Recognition of an ADF-H domain surface by a four-helix minibinder

The surface covered by this binder is mostly one face of a helix on the target, an ADF-H domain-containing protein from flowering plants (Mesangiospermae). That face is mixed: basic side chains stand beside a methionine, a leucine and small residues such as alanine and serine. The chain's first residue and a lysine on a nearby strand lie at its margins. ADF-H domains are best known for binding actin. No laboratory measurements lie behind what follows; the structures and the effects on binding are all computational predictions.

Target sequence: MAVNDECKLKFLELKAKRTYRYITFRIEEKQKQVIVDKLGAPTMSYEDFIATLPDNECRYAIYDFDFVTAEGCQKSKIFFIAWSPDTSKVRSKMLYASSKDRFKRELDGIQVELQATDPTEMSLEVFRERVY

Starting binder sequence: GSEIAREFKEFVENYLSDLIKEDPEKAYKLGLERAKKAIKSEPTKEDLIYLYYFAIYAYLQLGDYESAKEVEKLLEKVENQ

The predicted pose of the binder on its target:
Amino acid sequence: MAVNDECKLKFLELKAKRTYRYITFRIEEKQKQVIVDKLGAPTMSYEDFIATLPDNECRYAIYDFDFVTAEGCQKSKIFFIAWSPDTSKVRSKMLYASSKDRFKRELDGIQVELQATDPTEMSLEVFRERVY
Amino acid sequence: GSEIAREFKEFVENYLSDLIKEDPEKAYKLGLERAKKAIKSEPTKEDLIYLYYFAIYAYLQLGDYESAKEVEKLLEKVENQ
């Protein structure tokens, strides 16, 4: 599975300039490549991000998670999310599962990885547990 | 051949979901046995890639991470040819 150059370019832009709250990606089967799906402005919320994930289709995503430490310090971590809902097609689940590690290698600087089949597996509580 | 690989794709796309609902472990093991048979049948490069995609997925679903990694190496070799 190939990776469209835009995926790396948008991720690098997020890393360097914090230009996106989230980036979603999808596999384009005709061209056999991972492509950028949606881009979220830094003002977007977690709820805005969750709303972009289809109930019955797989996605990869990057989420730039802002949080405050127990000491009151503002920090951020870059999350990679593999979204694979149980209601998605088996063909989609297999393509996303088999392509994940190669795709992640194109995105240098991921700090936390989550695998989710529904929103409860990537709740804000889950995000907080991974950074605290 | 290509007929065995075609039959495998039909199995995955049309029947596997129902088998997974009944008994996921049995479904993935059956899928792996059929994929191995198709791999031995001298498939085309494209069919071999599909078979490796399935095998990686099935091994991951069974928790066999070592076998999944071995198939990932095979997939990378084929994609780089």

The starting binder is a minibinder of 81 residues, and its third helix supplied most of the modelled interface. There, Y50, Y53, F54, I56, Y57 and L60 lay against the target helix, touching R91, K93, M94, L95, A97 and S98 between them. Y53 also packed on target M1 and hydrogen-bonded to its backbone. Acidic residues worked around this core: binder E13, on helix 1, paired with target R91, E46 with K32, and E76, on helix 4, with R105. E79 hydrogen-bonded to the backbone of M1, while E72 sat close to target D101, a pairing of like charges. This binder was the first template.

The first variant carried E13K/Y57R. It ranked far lower than the template, which stayed unchanged. E13 had formed a salt bridge with target R91, and Y57, on helix 3, had packed on K93, M94 and A97. With both edits, the prediction no longer settled on a reliable placement for the binder. Both new side chains are positively charged and would face a basic part of the target, so repulsion is a likely contributor, though the pair cannot be divided into separate effects.

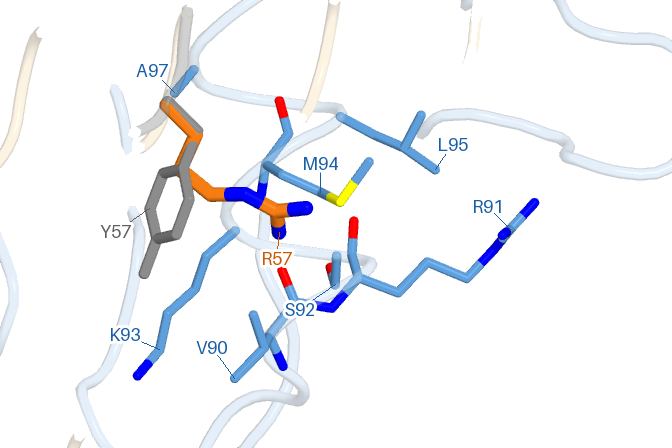
Close-up of Y57R, with the variant laid onto the earlier design's pose: old side chain gray, new one orange, and target residues including R91, K93, M94 and A97 blue. The close-ups each come from a single predicted structure, whose polar contacts are dashed; only those that persist from model to model count as bonds in the text.

The next variant combined Y50I/F54Q, both on helix 3. It was inferior by a wide margin, and the template was kept. Y50 had packed on target R91 and M94, and F54 on M94. In the variant the binder adopted a different pose, and neither new side chain held a lasting contact with the target. Two aromatic side chains had been lost together, which probably weakened the grip around M94; which loss mattered more was not shown.

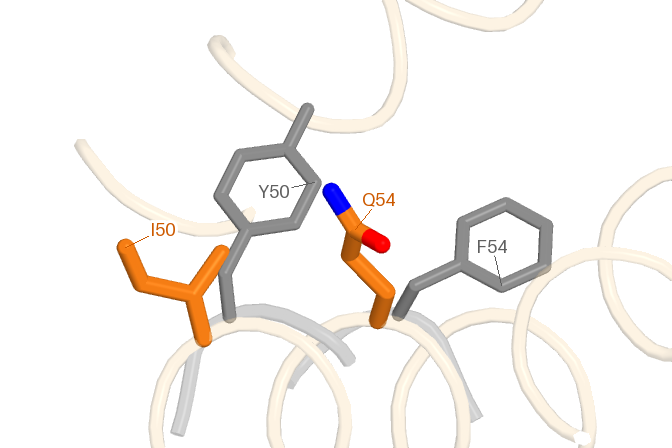
Close-up of Y50I/F54Q, with the old binder laid onto the new pose; no target residue is near enough to be drawn.

E46K/L60E came next, again on helix 3. This variant ranked lower, so neither edit was carried forward. E46 had bridged to target K32, a contact that K46 did not replace; two lysines would be expected to repel. L60 had packed on A97, whereas E60 only grazed A97 and K100. Y53 also lost its packing and hydrogen bond at M1. The result belongs to the pair, not to either edit alone.

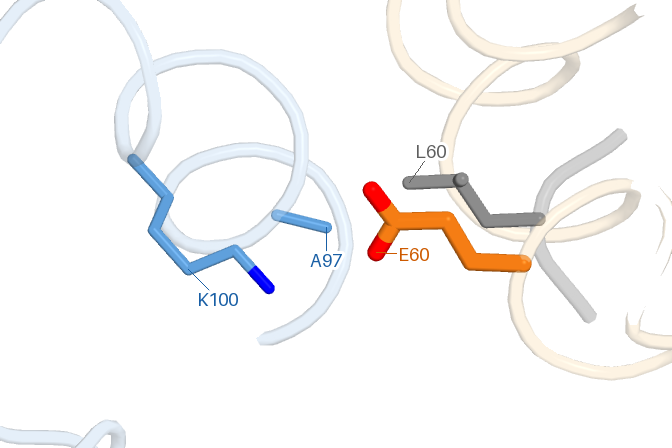
Close-up of L60E beside target residues A97 and K100.

A single edit followed, Y53F. The variant was inferior by the score, and Y53 remained in the template. The tyrosine had packed on target M1, L95 and S98 and hydrogen-bonded to the backbone of M1. Phenylalanine kept the packing on L95 and S98 but lost both contacts with M1, and the E13 salt bridge to R91 disappeared as well. Phenylalanine lacks tyrosine's hydroxyl, which plausibly accounts for at least the lost hydrogen bond.

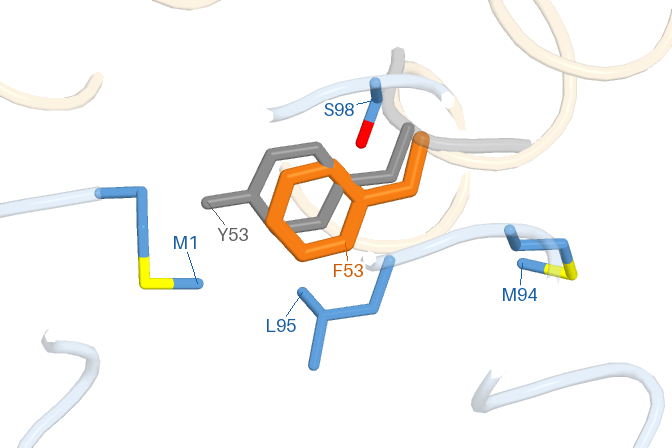
Close-up of Y53F with target residues M1, M94, L95 and S98.

S17E changed a position on helix 1. The variant was superior by the score and became the new template. S17 had only brushed target V90, while E17 packed against it. The longer side chain probably helped by reaching the target more fully. The gain came even though Y53 no longer hydrogen-bonded to the backbone of M1 in this model.

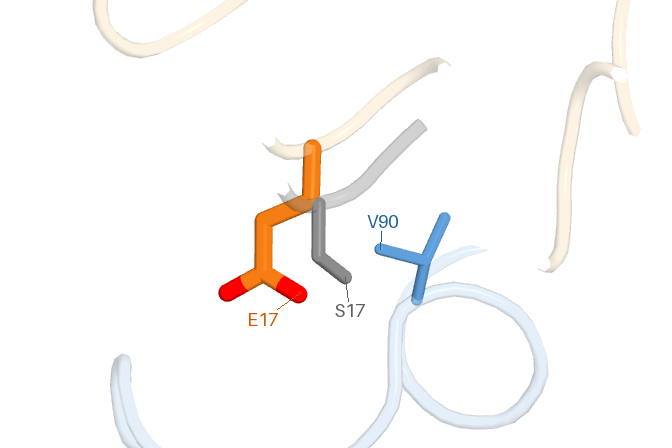
Close-up of S17E beside target residue V90.

With E17 in place, D23N was tried in a loop of the binder. The variant ranked about level with the template, which was left as it was. Neither D23 nor N23 made a lasting contact with the target. Removing a negative charge here had no clear predicted effect, as might be expected of a position away from the interface.

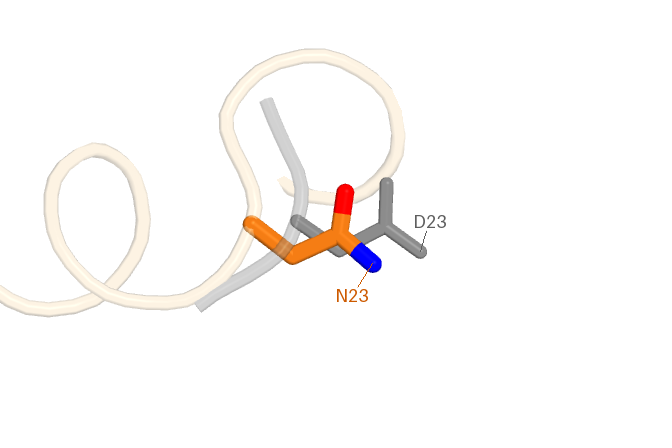
Close-up of D23N, where no target residue is near enough to be drawn.

Y53F was then tested again, now alongside E17. Once more the variant ranked lower, and tyrosine was retained. In this template Y53 packed on target L95 and S98 without the hydrogen bond to M1, and F53 packed on the same two residues. The listed contacts therefore do not explain the drop. Together the two tests suggest that the polar hydroxyl was useful here, but not that its value lay only in the M1 hydrogen bond.

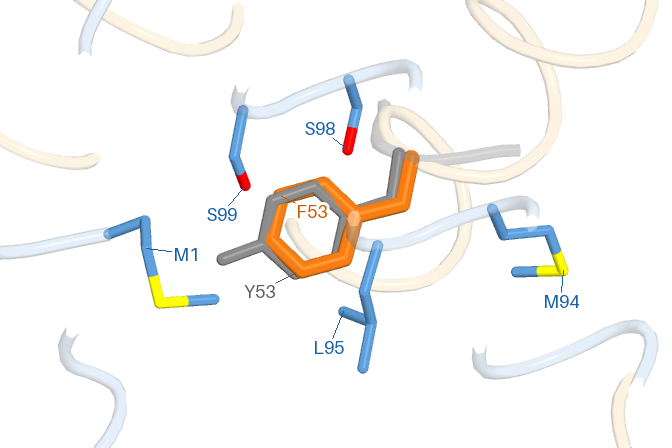
Close-up of Y53F in the E17-containing binder, with target residues M1, M94, L95, S98 and S99.

E13D kept an acid on helix 1 but shortened it. The variant came out roughly equal to the template, and E13 was kept. The glutamate had formed a salt bridge with target R91; the aspartate only skimmed that residue. Elsewhere, Y57 gained packing on V90, and E79 gained a salt bridge with R102. Those gains may have offset the weaker contact at R91, leaving little net change.

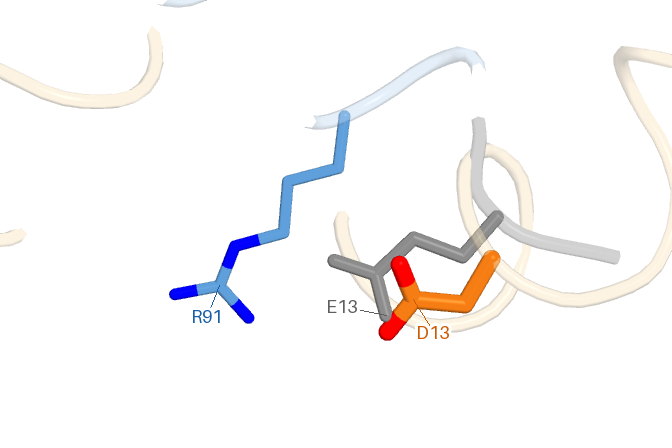
Close-up of E13D beside target residue R91.

Y50I was next tried by itself on helix 3. The variant was inferior by the score, so Y50 stayed. The tyrosine had packed on target R91 and M94, whereas isoleucine made only marginal contact with either. Y53 regained its hydrogen bond to the backbone of M1, yet the ranking still fell. Losing the broader aromatic side chain is the likeliest reason, and this test shows a cost at position 50 without any change at F54.

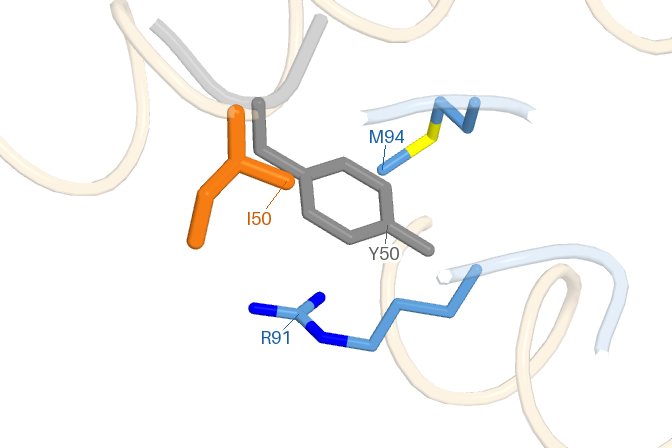
Close-up of Y50I with target residues R91 and M94.

Y28F altered helix 2. This variant ranked higher and became the template, so F28 joined E17. Neither Y28 nor F28 held a lasting contact with the target. The one listed change was at a distance, where Y53 again hydrogen-bonded to the backbone of M1. The edit removed a hydroxyl and made the side chain less polar, but the contacts do not show how that produced the improvement.

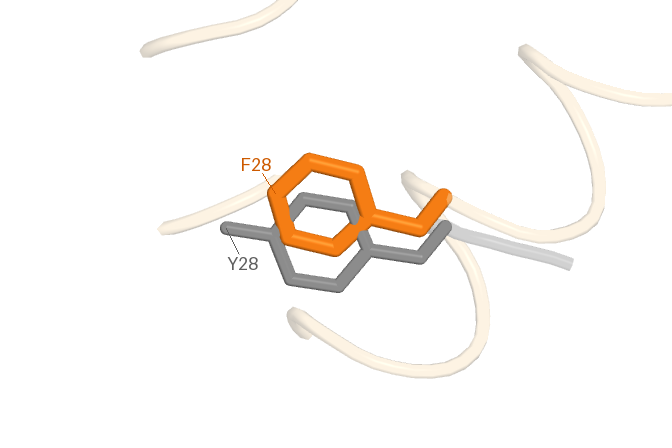
Close-up of Y28F, where no target residue is near enough to be drawn.

The following variant carried D23N/Y53R. It was superior by the score, and both edits entered the template. N23, like D23, made no lasting contact with the target. On helix 3, Y53 had packed on target M1, M94, L95 and S98 and hydrogen-bonded to the backbone of M1. R53 gave up M1 and M94, kept its packing on L95 and S98, and formed hydrogen bonds to S98 and S99. Arginine's long, polar side chain suits those serines, a plausible source of the gain. D23N had been neutral alone in an earlier template, which points towards Y53R, but Y53R was not isolated.

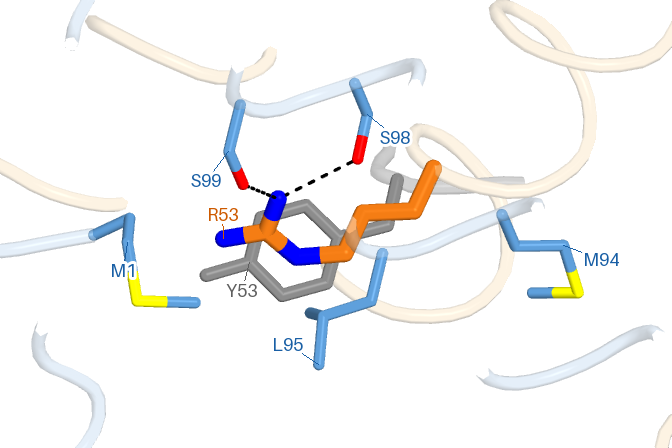
Close-up of Y53R with target residues M1, M94, L95, S98 and S99.

I56L exchanged one aliphatic side chain for another on helix 3. The variant ranked lower, and I56 was retained. Both isoleucine and leucine packed on target S98, so the contacts offer no explanation. The two side chains are equal in size and similarly nonpolar but differ in branching; a difference in fit is possible, though unproven.

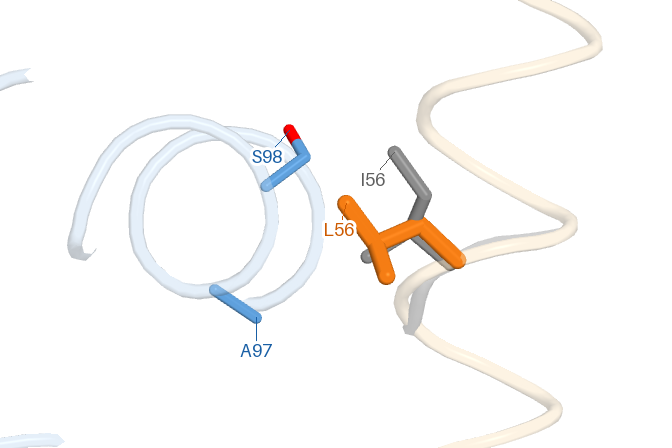
Close-up of I56L with target residues A97 and S98.

L16N introduced a polar side chain on helix 1. The variant was inferior, and the template kept L16. The leucine had touched target V90 only lightly, and N16 made no lasting contact at all. Neighbouring E17 gained a hydrogen bond to the backbone of V90, but the ranking still fell. Replacing a nonpolar side chain with a polar one beside valine probably cost more than that hydrogen bond returned.

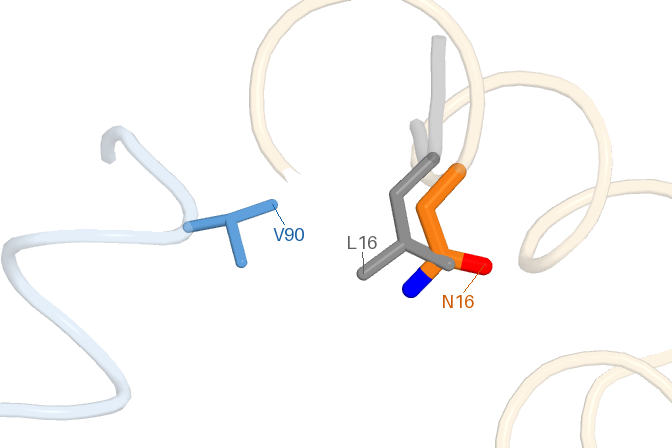
Close-up of L16N beside target residue V90.

E17D shortened the acid at the neighbouring position. Variant and template were nearly indistinguishable by the score, so E17 was not replaced. In this template E17 lightly touched target D86, S88 and V90, while D17 retained only the light touch on V90. The shorter acid reached fewer residues, but those contacts were slight to begin with, which may be why losing some made little difference.

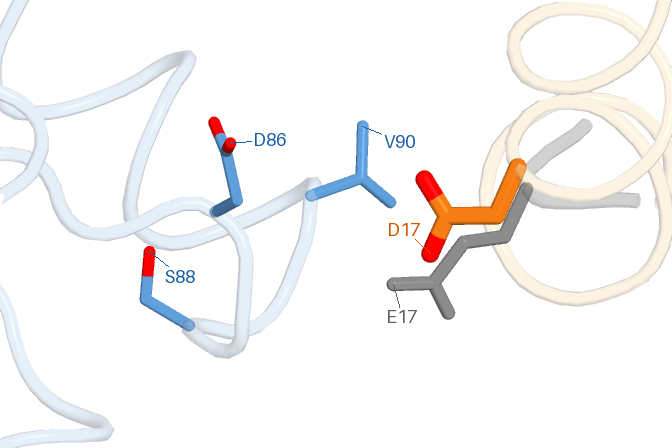
Close-up of E17D with target residues D86, S88 and V90.

Y57I was tested alone on helix 3. The variant ranked far lower, and Y57 was kept. The tyrosine had packed on target K93, M94 and A97; isoleucine held K93 and M94 but lost A97. The binder also shifted. L16 and E17 gained contacts around V90 and K89, while R53 lost its packing on L95 and its hydrogen bonds to S98 and S99. A smaller side chain without an aromatic ring apparently could not fill the tyrosine's place.

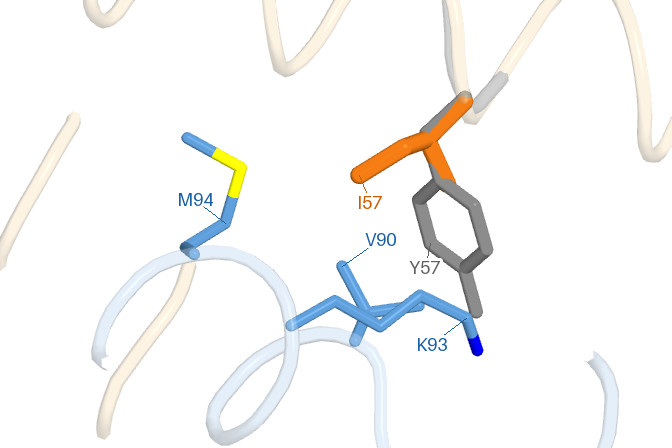
Close-up of Y57I, with the old binder laid onto the new pose and target residues V90, K93 and M94 drawn.

E13N/Y57D changed helices 1 and 3 together. The variant was far inferior, and neither edit was adopted. In the template E13 touched target R91 only lightly, while Y57 packed on K93, M94 and A97. The variant had no dependable predicted placement. Aspartate is small and charged, a poor substitute for an aromatic side chain against M94 and A97. The Y57I result makes the loss of Y57 a strong suspect, but this pair does not measure the share due to E13N.

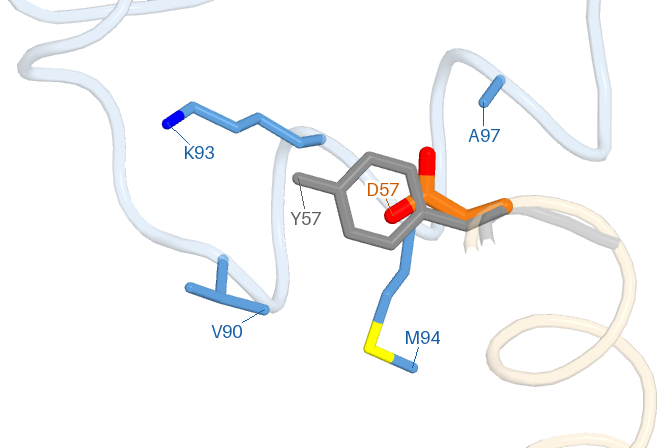
Close-up of Y57D, with the variant laid onto the earlier design's pose and target residues V90, K93, M94 and A97 drawn.

F54W enlarged an aromatic side chain on helix 3. The variant ranked about the same as the template, which kept F54. Both phenylalanine and tryptophan packed on target M94, and E17 gained a hydrogen bond to the backbone of V90. The shared aromatic character probably explains why the exchange was tolerated; the larger ring system brought no clear predicted advantage.

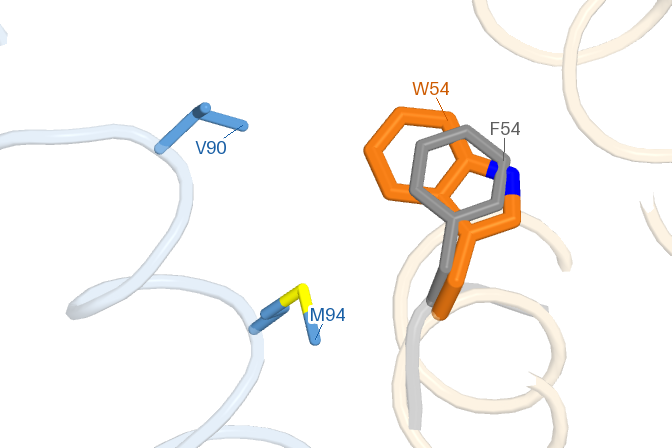
Close-up of F54W with target residues V90 and M94.

The best design overall was therefore the template containing S17E, D23N, Y28F and Y53R. It ranked far higher than the starting binder, and its predicted interface was confident.

Final binder sequence: GSEIAREFKEFVENYLEDLIKENPEKAFKLGLERAKKAIKSEPTKEDLIYLYRFAIYAYLQLGDYESAKEVEKLLEKVENQ

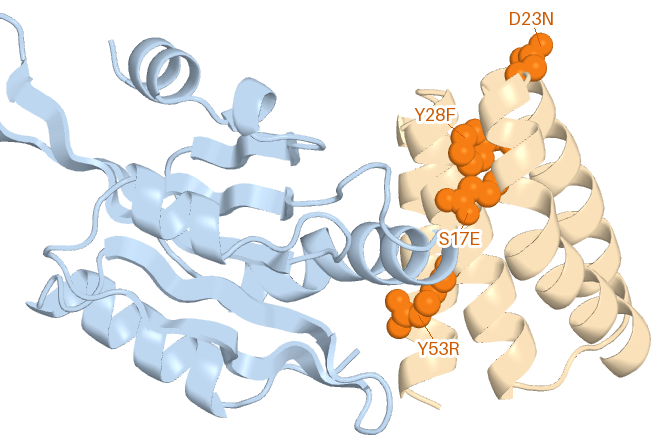
The whole complex, with the target pale blue, the binder pale orange, and the side chains that differ from the starting binder shown as orange spheres.

What this target wants from a binder, according to these predictions, is a largely nonpolar helix with aromatic side chains at its centre and polar groups placed to meet particular neighbours. Position 57 is the most sensitive: tyrosine is favored against K93, M94 and A97, and isoleucine alone was far worse. Arginine and aspartate also failed there, though each came with a second edit. Tyrosine is favored over isoleucine at 50, and phenylalanine or tryptophan serves at 54, where both pack on M94. Glutamine at 54 was seen only in a failed pair.

At position 53 the predictions favor a side chain that combines reach with polarity. Arginine, which packs on L95 and hydrogen-bonds to S98 and S99, appears best, with the reservation that it arrived with D23N; tyrosine outranked phenylalanine twice. Position 56 favors isoleucine over leucine, for reasons the contacts leave open. Near V90, leucine is preferred to asparagine at 16, and glutamate to serine at 17, where aspartate does about as well.

Charge should complement the target's basic residues. An acid at 13 suits R91, with glutamate and aspartate nearly equal, and E46 is well matched to K32. Lysine at 46 and glutamate at 60 are best avoided together, since their separate costs are unknown. E76, paired with R105, and E79, bonded to the backbone of M1, persisted from the starting binder to the best one but were never varied; nor was E72, whose closeness to D101 remains a possible weakness. Finally, not every useful position touches the target: phenylalanine was favored over tyrosine at 28, while asparagine at 23 made no clear difference when tested alone.